Target: the putative 3-methyladenine DNA glycosylase from Chloroflexota, sequence MVNLPYSENIPDRLTRDFYARETVHVACDLIGKKLVRHFDNAVLIGRIVETEAYRGSDDAASHAFNGRTKRNAPMFGAPGHTYIYFIYGMHWLFNISAHIEGVPGGILIRALAPERNIAKMQTLRRQVSLDRLTNGPARLAQALKLDGALDDIDLVTHMDLYITDGALAAGETIANGPRMRVPGDDLAQNRPWRFWIRDNPYISS
Starting binder, a nanobody numbered sequentially along the chain: EVQLVESGGGLVQAGESLRLSCAASGSISRFDTMGWYRQPPGKQREGVAAIASFGTTSYAESVKGRFAISKANAKNTVYLQMNSLRPEDTAVYYCKVRRWLIRYWGQGTQVTVSS

This is the structural model for those sequences.
Amino acid sequence: MVNLPYSENIPDRLTRDFYARETVHVACDLIGKKLVRHFDNAVLIGRIVETEAYRGSDDAASHAFNGRTKRNAPMFGAPGHTYIYFIYGMHWLFNISAHIEGVPGGILIRALAPERNIAKMQTLRRQVSLDRLTNGPARLAQALKLDGALDDIDLVTHMDLYITDGALAAGETIANGPRMRVPGDDLAQNRPWRFWIRDNPYISS
Amino acid sequence: EVQLVESGGGLVQAGESLRLSCAASGSISRFDTMGWYRQPPGKQREGVAAIASFGTTSYAESVKGRFAISKANAKNTVYLQMNSLRPEDTAVYYCKVRRWLIRYWGQGTQVTVSS
Repeated sequence: MVNLPYSENIPDRLTRDFYARETVHVACDLIGKKLVRHFDNAVLIGRIVETEAYRGSDDAASHAFNGRTKRNAPMFGAPGHTYIYFIYGMHWLFNISAHIEGVPGGILIRALAPERNIAKMQTLRRQVSLDRLTNGPARLAQALKLDGALDDIDLVTHMDLYITDGALAAGETIANGPRMRVPGDDLAQNRPWRFWIRDNPYISS
Repeated sequence: EVQLVESGGGLVQAGESLRLSCAASGSISRFDTMGWYRQPPGKQREGVAAIASFGTTSYAESVKGRFAISKANAKNTVYLQMNSLRPEDTAVYYCKVRRWLIRYWGQGTQVTVSS
């Protein structure tokens, strides 16, 4: 048990070994895990309910597609790091690196079920309702104050942002299907690398 | 491949200002995010400020209101204006640019703030 700012017990964070696996498998296994954010003397927690995987070596939808993996390997760094970038002129998106050596990959966190300090999340999102609070990649990033200042941090060691273990509730199942509006060839557009909790009210679409 | 060269570091007194520059050997408009990181003596490297390709900025809480990140695409340069410097801002400052999982780092420039 790590030193916590409150009397709350937060499960141990996921280790490097969790992230150092094939990207698509990690994207699925992240479903049910909990994203923990320490901000402004509060602990914000959301359960991951929707993810998407992107691989660099064989995925035309990936930003790293056509990159030379051996030559680029030192530039990718260790798996388990954040990648937070600004898109469409208006939104930060929260991604996590997850890969085996030489095969770069990233996972977009698309939706959370809010669990702890929901009022703080609502303040960060200008008082939106619960059902619109974290049900999209841009929405969850705003709700948890995830922006470029948290880019390229190590989720295994960072004090203020990490992922802990969690499980599906009784009766929940994982669905998968094509990623949302990705570019690339027919194979990239049809790969079933989006994962979500079936019928969950907080998924993004 | 892109090379980054930081400049503008040095020794200053508390309360003074410095402006760091990061000159890139190629176009910075191709990157998703550009940023400044710092490594204080004996500590892990930490994020300081970031700027997106379209200009939106973000800051670590410890520097918000005192530091300002900017860029000039025409000059392929990223800047960090550091005002009201404190001794705890003493660190090696690194520039980074990235496109998804690919990142390029500068060599770092020392900033030392004496009381």

Every structure and every binding outcome described here is computed, not measured.

### Mutant 1: S58R + Y59G

The predicted outcome of S58R + Y59G is a large loss of binding to the target, so the running best remains the starting design. There, the binder's Ser58, in CDR2, rests against target Asp147 and hydrogen-bonds to the backbone of Gly148 and Ala149. Its neighbour Tyr59 only grazes Ala149. The mutant yields no reliable pose, so its new contacts cannot be read. Arginine's charge could in principle suit Asp147, but its bulk may not fit where serine sat.

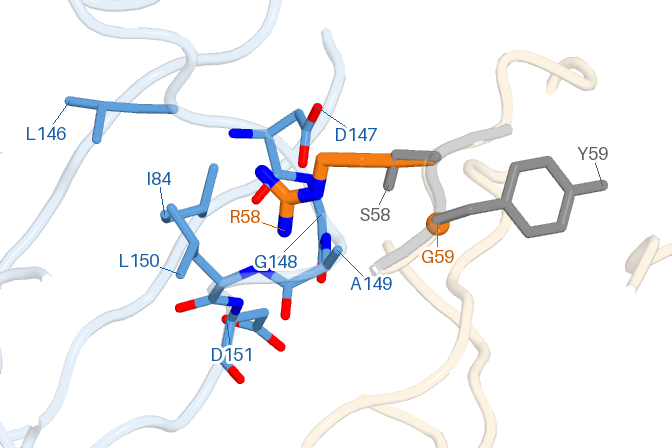
Close-up of S58R and Y59G laid onto the earlier design's pose, near target Asp147, Gly148 and Ala149; the old side chains are gray, the new ones orange and the target's residues blue. Here and below, any dashes link polar atoms that lie close in one sampled model; the description keeps to bonds found in a majority of the models.

### Mutant 2: T33K + T56S + I102S

Regarding the target, the T33K + T56S + I102S mutant is predicted to be a far worse binder than the running best, which stays unchanged. In the running best, binder Thr33 (CDR1) lightly meets target Ile84 and Tyr85, Thr56 (CDR2) lies against Phe86, and Ile102 (CDR3) covers Met75 and Phe76. The mutant's placement is too uncertain to show what replaces these contacts. One likely factor is I102S, which swaps a greasy side chain for a small polar one beside nonpolar target residues, but the three mutations are not separated.

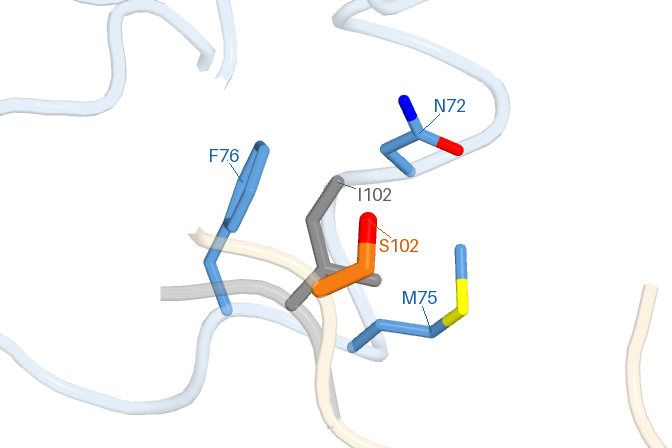
Close-up of I102S laid onto the earlier design's pose, with target Asn72, Met75 and Phe76.

### Mutant 3: T33K + A52L

The T33K + A52L mutant is modelled as engaging the target far less strongly than the running best does, and it is not carried forward. Binder Ala52, in CDR2, sits against target Phe86, while Thr33 makes only slight contact with Ile84 and Tyr85. No trustworthy pose emerges for the mutant. Both replacements are larger than the residues they displace, so crowding is a plausible cause. Leucine's extra nonpolar surface does not rescue the pair.

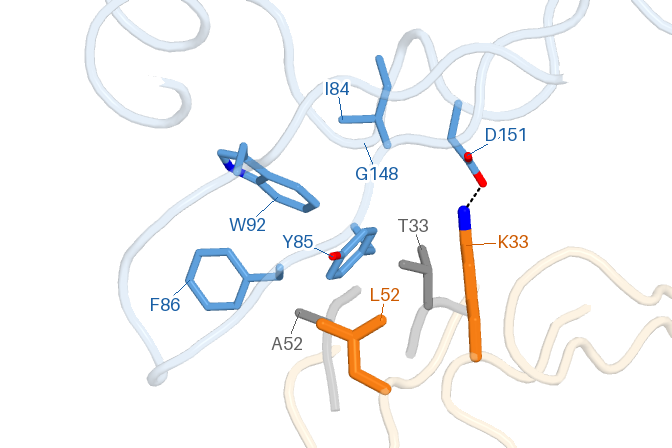
Close-up of T33K and A52L, with target Ile84, Tyr85, Phe86 and Trp92.

### Mutant 4: A50V + R103K

After A50V + R103K, the predicted affinity for the target is lower, and the running best is kept. This pose is readable. Binder residue 50 (CDR2) still rests on target Gly148 as valine. At position 103 (CDR3), arginine forms a salt bridge with Asp152, lies against Phe76 and hydrogen-bonds to that residue's backbone. Lysine keeps the salt bridge but loses both Phe76 contacts, gaining a backbone-to-backbone hydrogen bond with Met75. Ser58 also gains contacts with Trp92 and Asp147. The loss at Phe76 may outweigh these gains, which would suggest that positive charge alone does not replace arginine here.

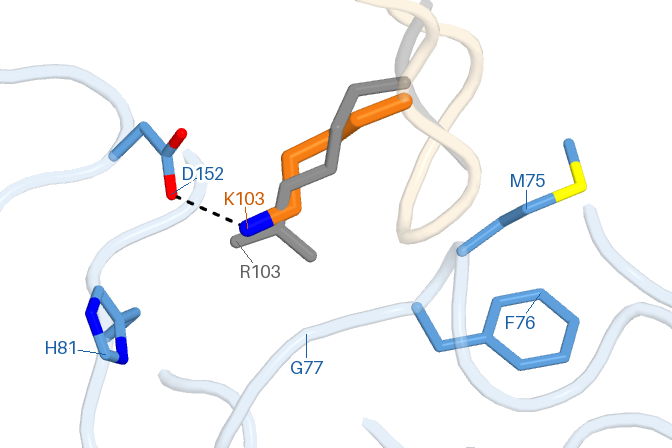
Close-up of R103K, with target Met75, Phe76 and Asp152.

### Mutant 5: A52L + L101S

A52L + L101S, set against the running best, is computed to be far worse; the running best stands. Binder Leu101, in CDR3, lies against target Phe76, Ser97, Pro104 and Gly105, and Ala52 touches Phe86. The mutant's pose cannot be trusted. Serine offers much less nonpolar surface to Phe76 and Pro104 than leucine does, a probable contributor, although A52L may share the blame.

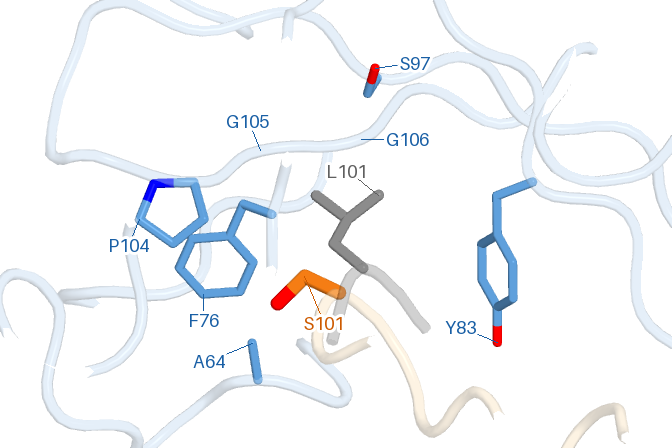
Close-up of L101S laid onto the earlier design's pose, with target Phe76, Ser97, Pro104 and Gly105.

### Mutant 6: T56V + W100H

The interaction made by the T56V + W100H mutant is expected to lose much of its strength against the running best, which is retained. Binder Trp100, in CDR3, is the most heavily engaged side chain, touching target Tyr54, Ser62, His63, Ala64, Tyr83, Gly105 and Gly106; its backbone also hydrogen-bonds to Tyr83. Thr56 meets Phe86. The model settles on no dependable pose for the mutant. Histidine is smaller and more polar than tryptophan, so it probably cannot cover the same surface.

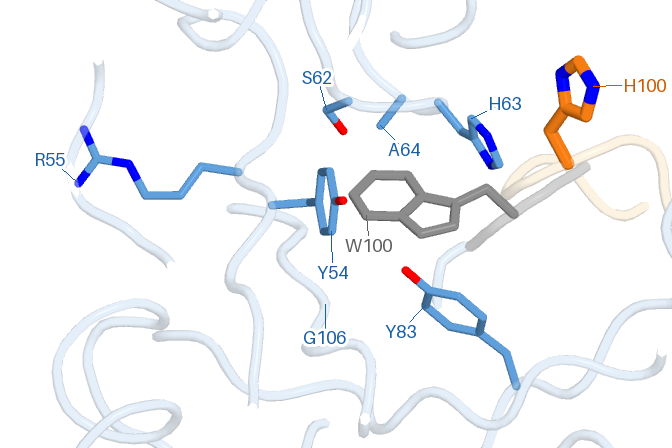
Close-up of W100H, with target Tyr54, His63, Ala64 and Tyr83.

### Mutant 7: S58K + Y104V

The predicted outcome of S58K + Y104V is a large loss of binding to the target, leaving the running best in place. Binder Ser58 has its contacts with target Asp147, Gly148 and Ala149, while Tyr104, at the end of CDR3, lies on Met75. Neither new side chain can be placed with confidence. Like arginine in the first mutant, lysine is long as well as positively charged, so size may again matter more than attraction to Asp147. Y104V also removes an aromatic ring.

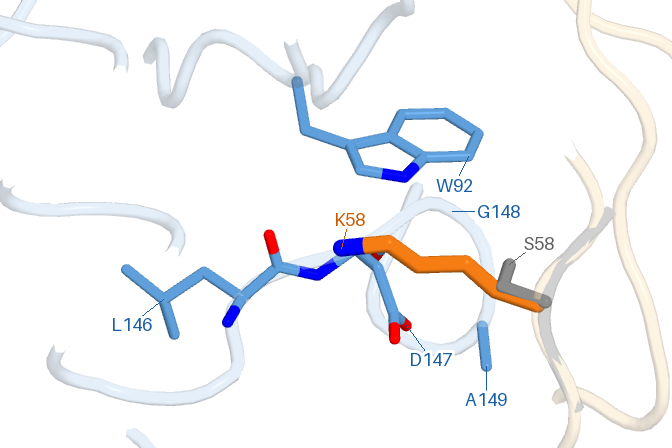
Close-up of S58K laid onto the earlier design's pose, with target Trp92, Asp147, Gly148 and Ala149.

### Mutant 8: D32L + T33F + A52I

Regarding the target, the D32L + T33F + A52I mutant is predicted to be a far worse binder than the running best, and is set aside. Binder Asp32, in CDR1, hydrogen-bonds to target Tyr83, an interaction leucine's side chain cannot make. Thr33 brushes Ile84 and Tyr85, and Ala52 meets Phe86; both positions receive bulkier side chains. The mutant's pose is unreliable, and the effects of the three mutations cannot be told apart.

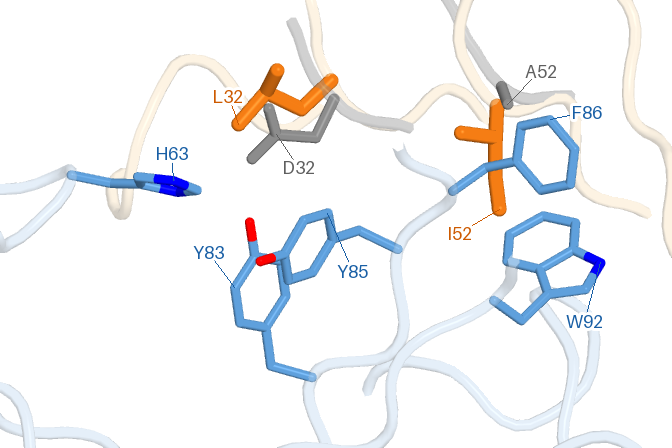
Close-up of D32L and A52I laid onto the earlier design's pose, with target Tyr83, Tyr85, Phe86 and Trp92.

### Mutant 9: S58Q + R98G + L101I

The S58Q + R98G + L101I mutant is modelled as engaging the target far less strongly than the running best does, so nothing is carried forward. Binder Arg98, in CDR3, forms salt bridges with target Asp151 and Asp152 and also lies against Tyr83. Glycine has no side chain to do either, which probably costs a good deal. Ser58 and Leu101 change too, and without a dependable pose their shares remain unknown.

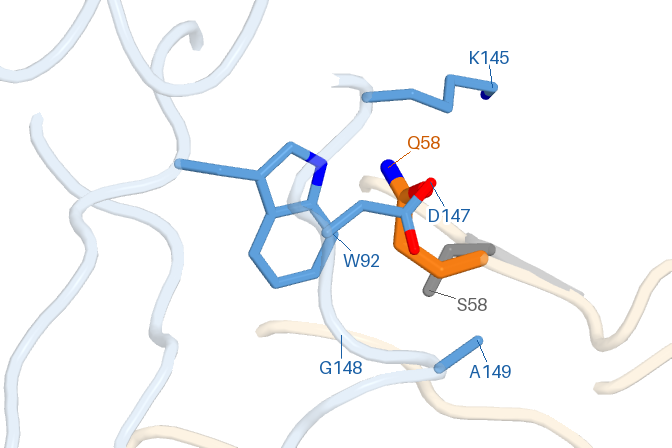
Close-up of S58Q laid onto the earlier design's pose, with target Asp147, Gly148 and Ala149.

### Mutant 10: T56V + L101Y

After T56V + L101Y, the predicted affinity for the target is higher, and this mutant becomes the running best. Binder Val56 keeps the contact with target Phe86 that Thr56 had. Tyr101 still lies against Phe76 and Pro104 but gives up Ser97 and Gly105. Nearby, Arg103 gains contact with Asp152 while losing its hydrogen bond to the backbone of Phe76. An aromatic ring suits Phe76 and Pro104, which may help, but the contact changes are mixed and the two mutations are not separated.

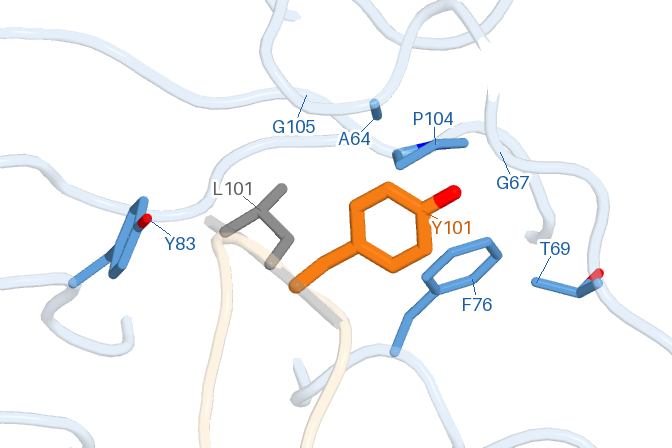
Close-up of L101Y, with target Phe76, Tyr83, Pro104 and Gly105.

### Mutant 11: S29A + R99G

S29A + R99G, set against the running best, is computed to be worse, and the running best stays. Binder Ser29 (CDR1) has no steady contact with the target before or after the mutation. Residue 99 (CDR3) only skims target Tyr83, whether arginine or glycine. Trp100 even gains contact with Tyr85. The contacts therefore do not explain the result.

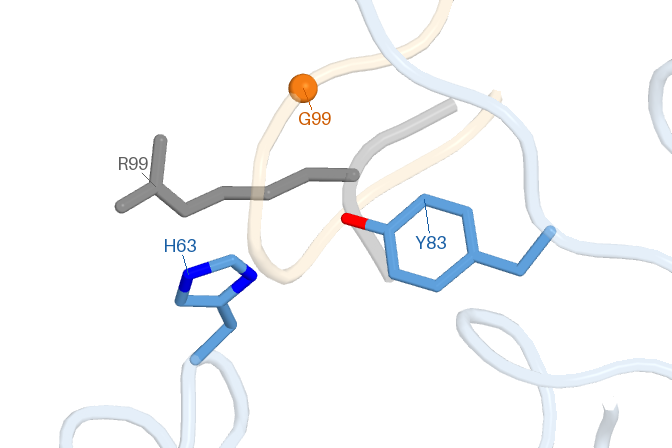
Close-up of R99G, with target His63 and Tyr83.

### Mutant 12: K96N + Y101M

The interaction made by the K96N + Y101M mutant is expected to lose much of its strength against the running best, which is kept. Binder Lys96, in CDR3, forms salt bridges with target Asp151 and Asp152; Tyr101 lies on Phe76 and Pro104. The mutant gives no pose worth interpreting. Asparagine is neutral and cannot form those salt bridges, a likely part of the loss, while Y101M removes the aromatic ring.

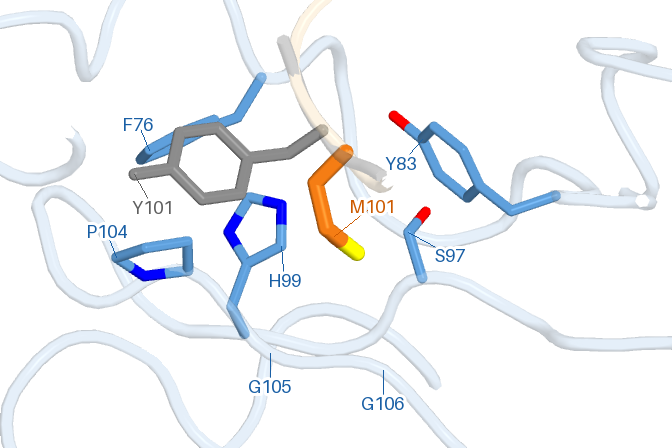
Close-up of Y101M, with target Phe76, Tyr83, Pro104 and Gly105.

### Mutant 13: A52S + R98K + Y101T

The predicted outcome of A52S + R98K + Y101T is a large loss of binding to the target, and the running best holds. Binder Arg98 pairs with target Asp151 and Asp152, touches Tyr83 and hydrogen-bonds to the backbone of Thr82. Lysine retains the charge, yet the mutant has no reliable pose. Threonine at 101 also offers less surface to Phe76 and Pro104 than tyrosine, and Ala52 changes beside Phe86, so the cause cannot be pinned to one position.

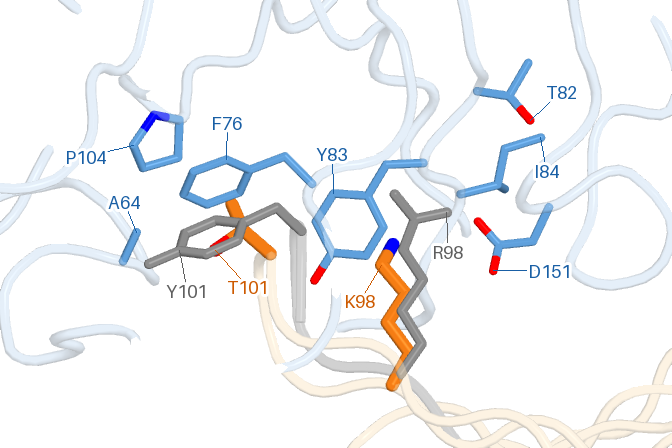
Close-up of R98K and Y101T laid onto the earlier design's pose, with target Phe76, Tyr83, Pro104 and Asp151.

### Mutant 14: D32N + R99G

Regarding the target, the D32N + R99G mutant is predicted to be a better binder than the running best, and it takes that place. Binder Asp32 hydrogen-bonds to target Tyr83 and touches Tyr85; Asn32 instead meets Phe86 and hydrogen-bonds to its backbone. Gly99 has no steady contact. The whole pose shifts: Ala52 reaches Trp92, and Arg98 and Arg103 gain hydrogen bonds to the backbones of Met75 and Pro74, while Ser58 loses its hydrogen bond to the backbone of Gly148. The new arginine contacts may contribute, though neither mutation can be credited alone.

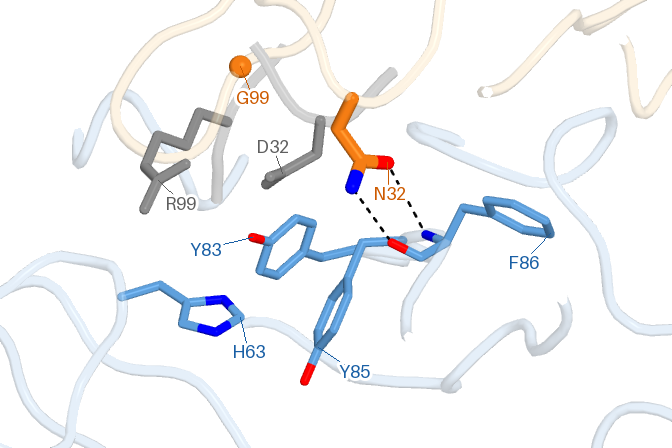
Close-up of D32N and R99G, with target Tyr83, Tyr85 and Phe86.

### Mutant 15: M34L + F54N + I102V

The M34L + F54N + I102V mutant is modelled as engaging the target more strongly than the running best does, and replaces it. Binder residue 34 (CDR1) has no steady target contact as either methionine or leucine. In CDR2, Phe54 rests on target Gly89; Asn54 instead meets Phe86 and hydrogen-bonds to the backbone of Gly89. In CDR3, Ile102 has only faint contact with Pro74 and Met75, whereas Val102 sits against Ala73. The polar contact from Asn54 is a plausible source of the gain, but the mutations are not isolated.

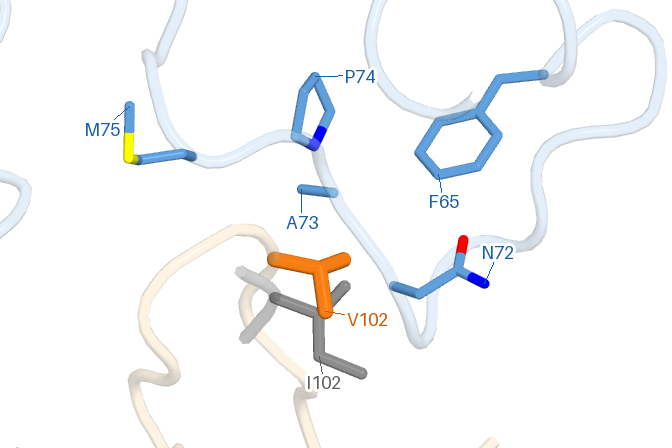
Close-up of I102V, with target Ala73, Pro74 and Met75.

### The final design

The last mutant is the best design overall, predicted to bind far better than the starting nanobody. It carries D32N, M34L, F54N, T56V, R99G, L101Y and I102V: EVQLVESGGGLVQAGESLRLSCAASGSISRFNTLGWYRQPPGKQREGVAAIASNGVTSYAESVKGRFAISKANAKNTVYLQMNSLRPEDTAVYYCKVRGWYVRYWGQGTQVTVSS

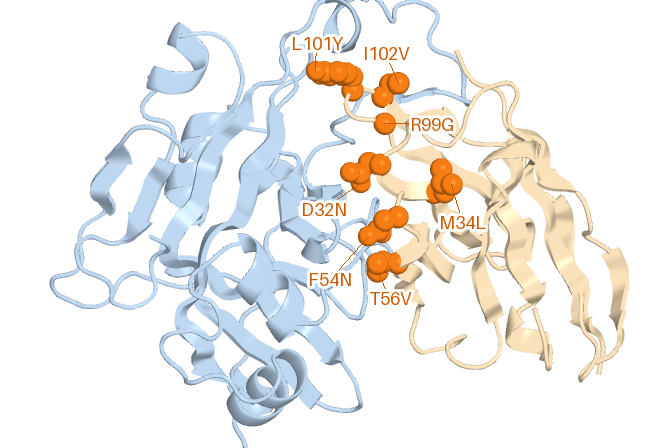
The whole final complex, with the target pale blue, the binder pale orange and the side chains that differ from the start shown as orange spheres.

### What this target wants from a binder

The predictions favor positive charge facing target Asp151 and Asp152. Binder Lys96 and Arg98 pair with both, and Arg103 pairs with Asp152. Every mutant that alters one of them is predicted to be worse, including those with lysine at 98 or 103, so arginine looks preferable at those two positions.

Around target Phe86 and Trp92, the predictions favor compact CDR2 side chains: Ala52, Val56 and Asn54, the last also bonding to the backbone of Gly89. Asn32, in CDR1, adds a polar contact with the backbone of Phe86. Position 58 seems to want a small residue, since arginine, lysine and glutamine all coincide with large predicted losses. Bulk at 33 or 52 is also best avoided, as is serine at 52.

In CDR3, keeping Trp100 and Tyr101 is favored, with a nonpolar residue such as valine at 102. In the final pose Tyr101 is held by a backbone hydrogen bond with Met75, so the role of its ring is less certain. Gly99 appears in both a losing and a winning mutant, so its value remains open. Most of these lessons come from mutations made together, and are best treated as leads to test one at a time.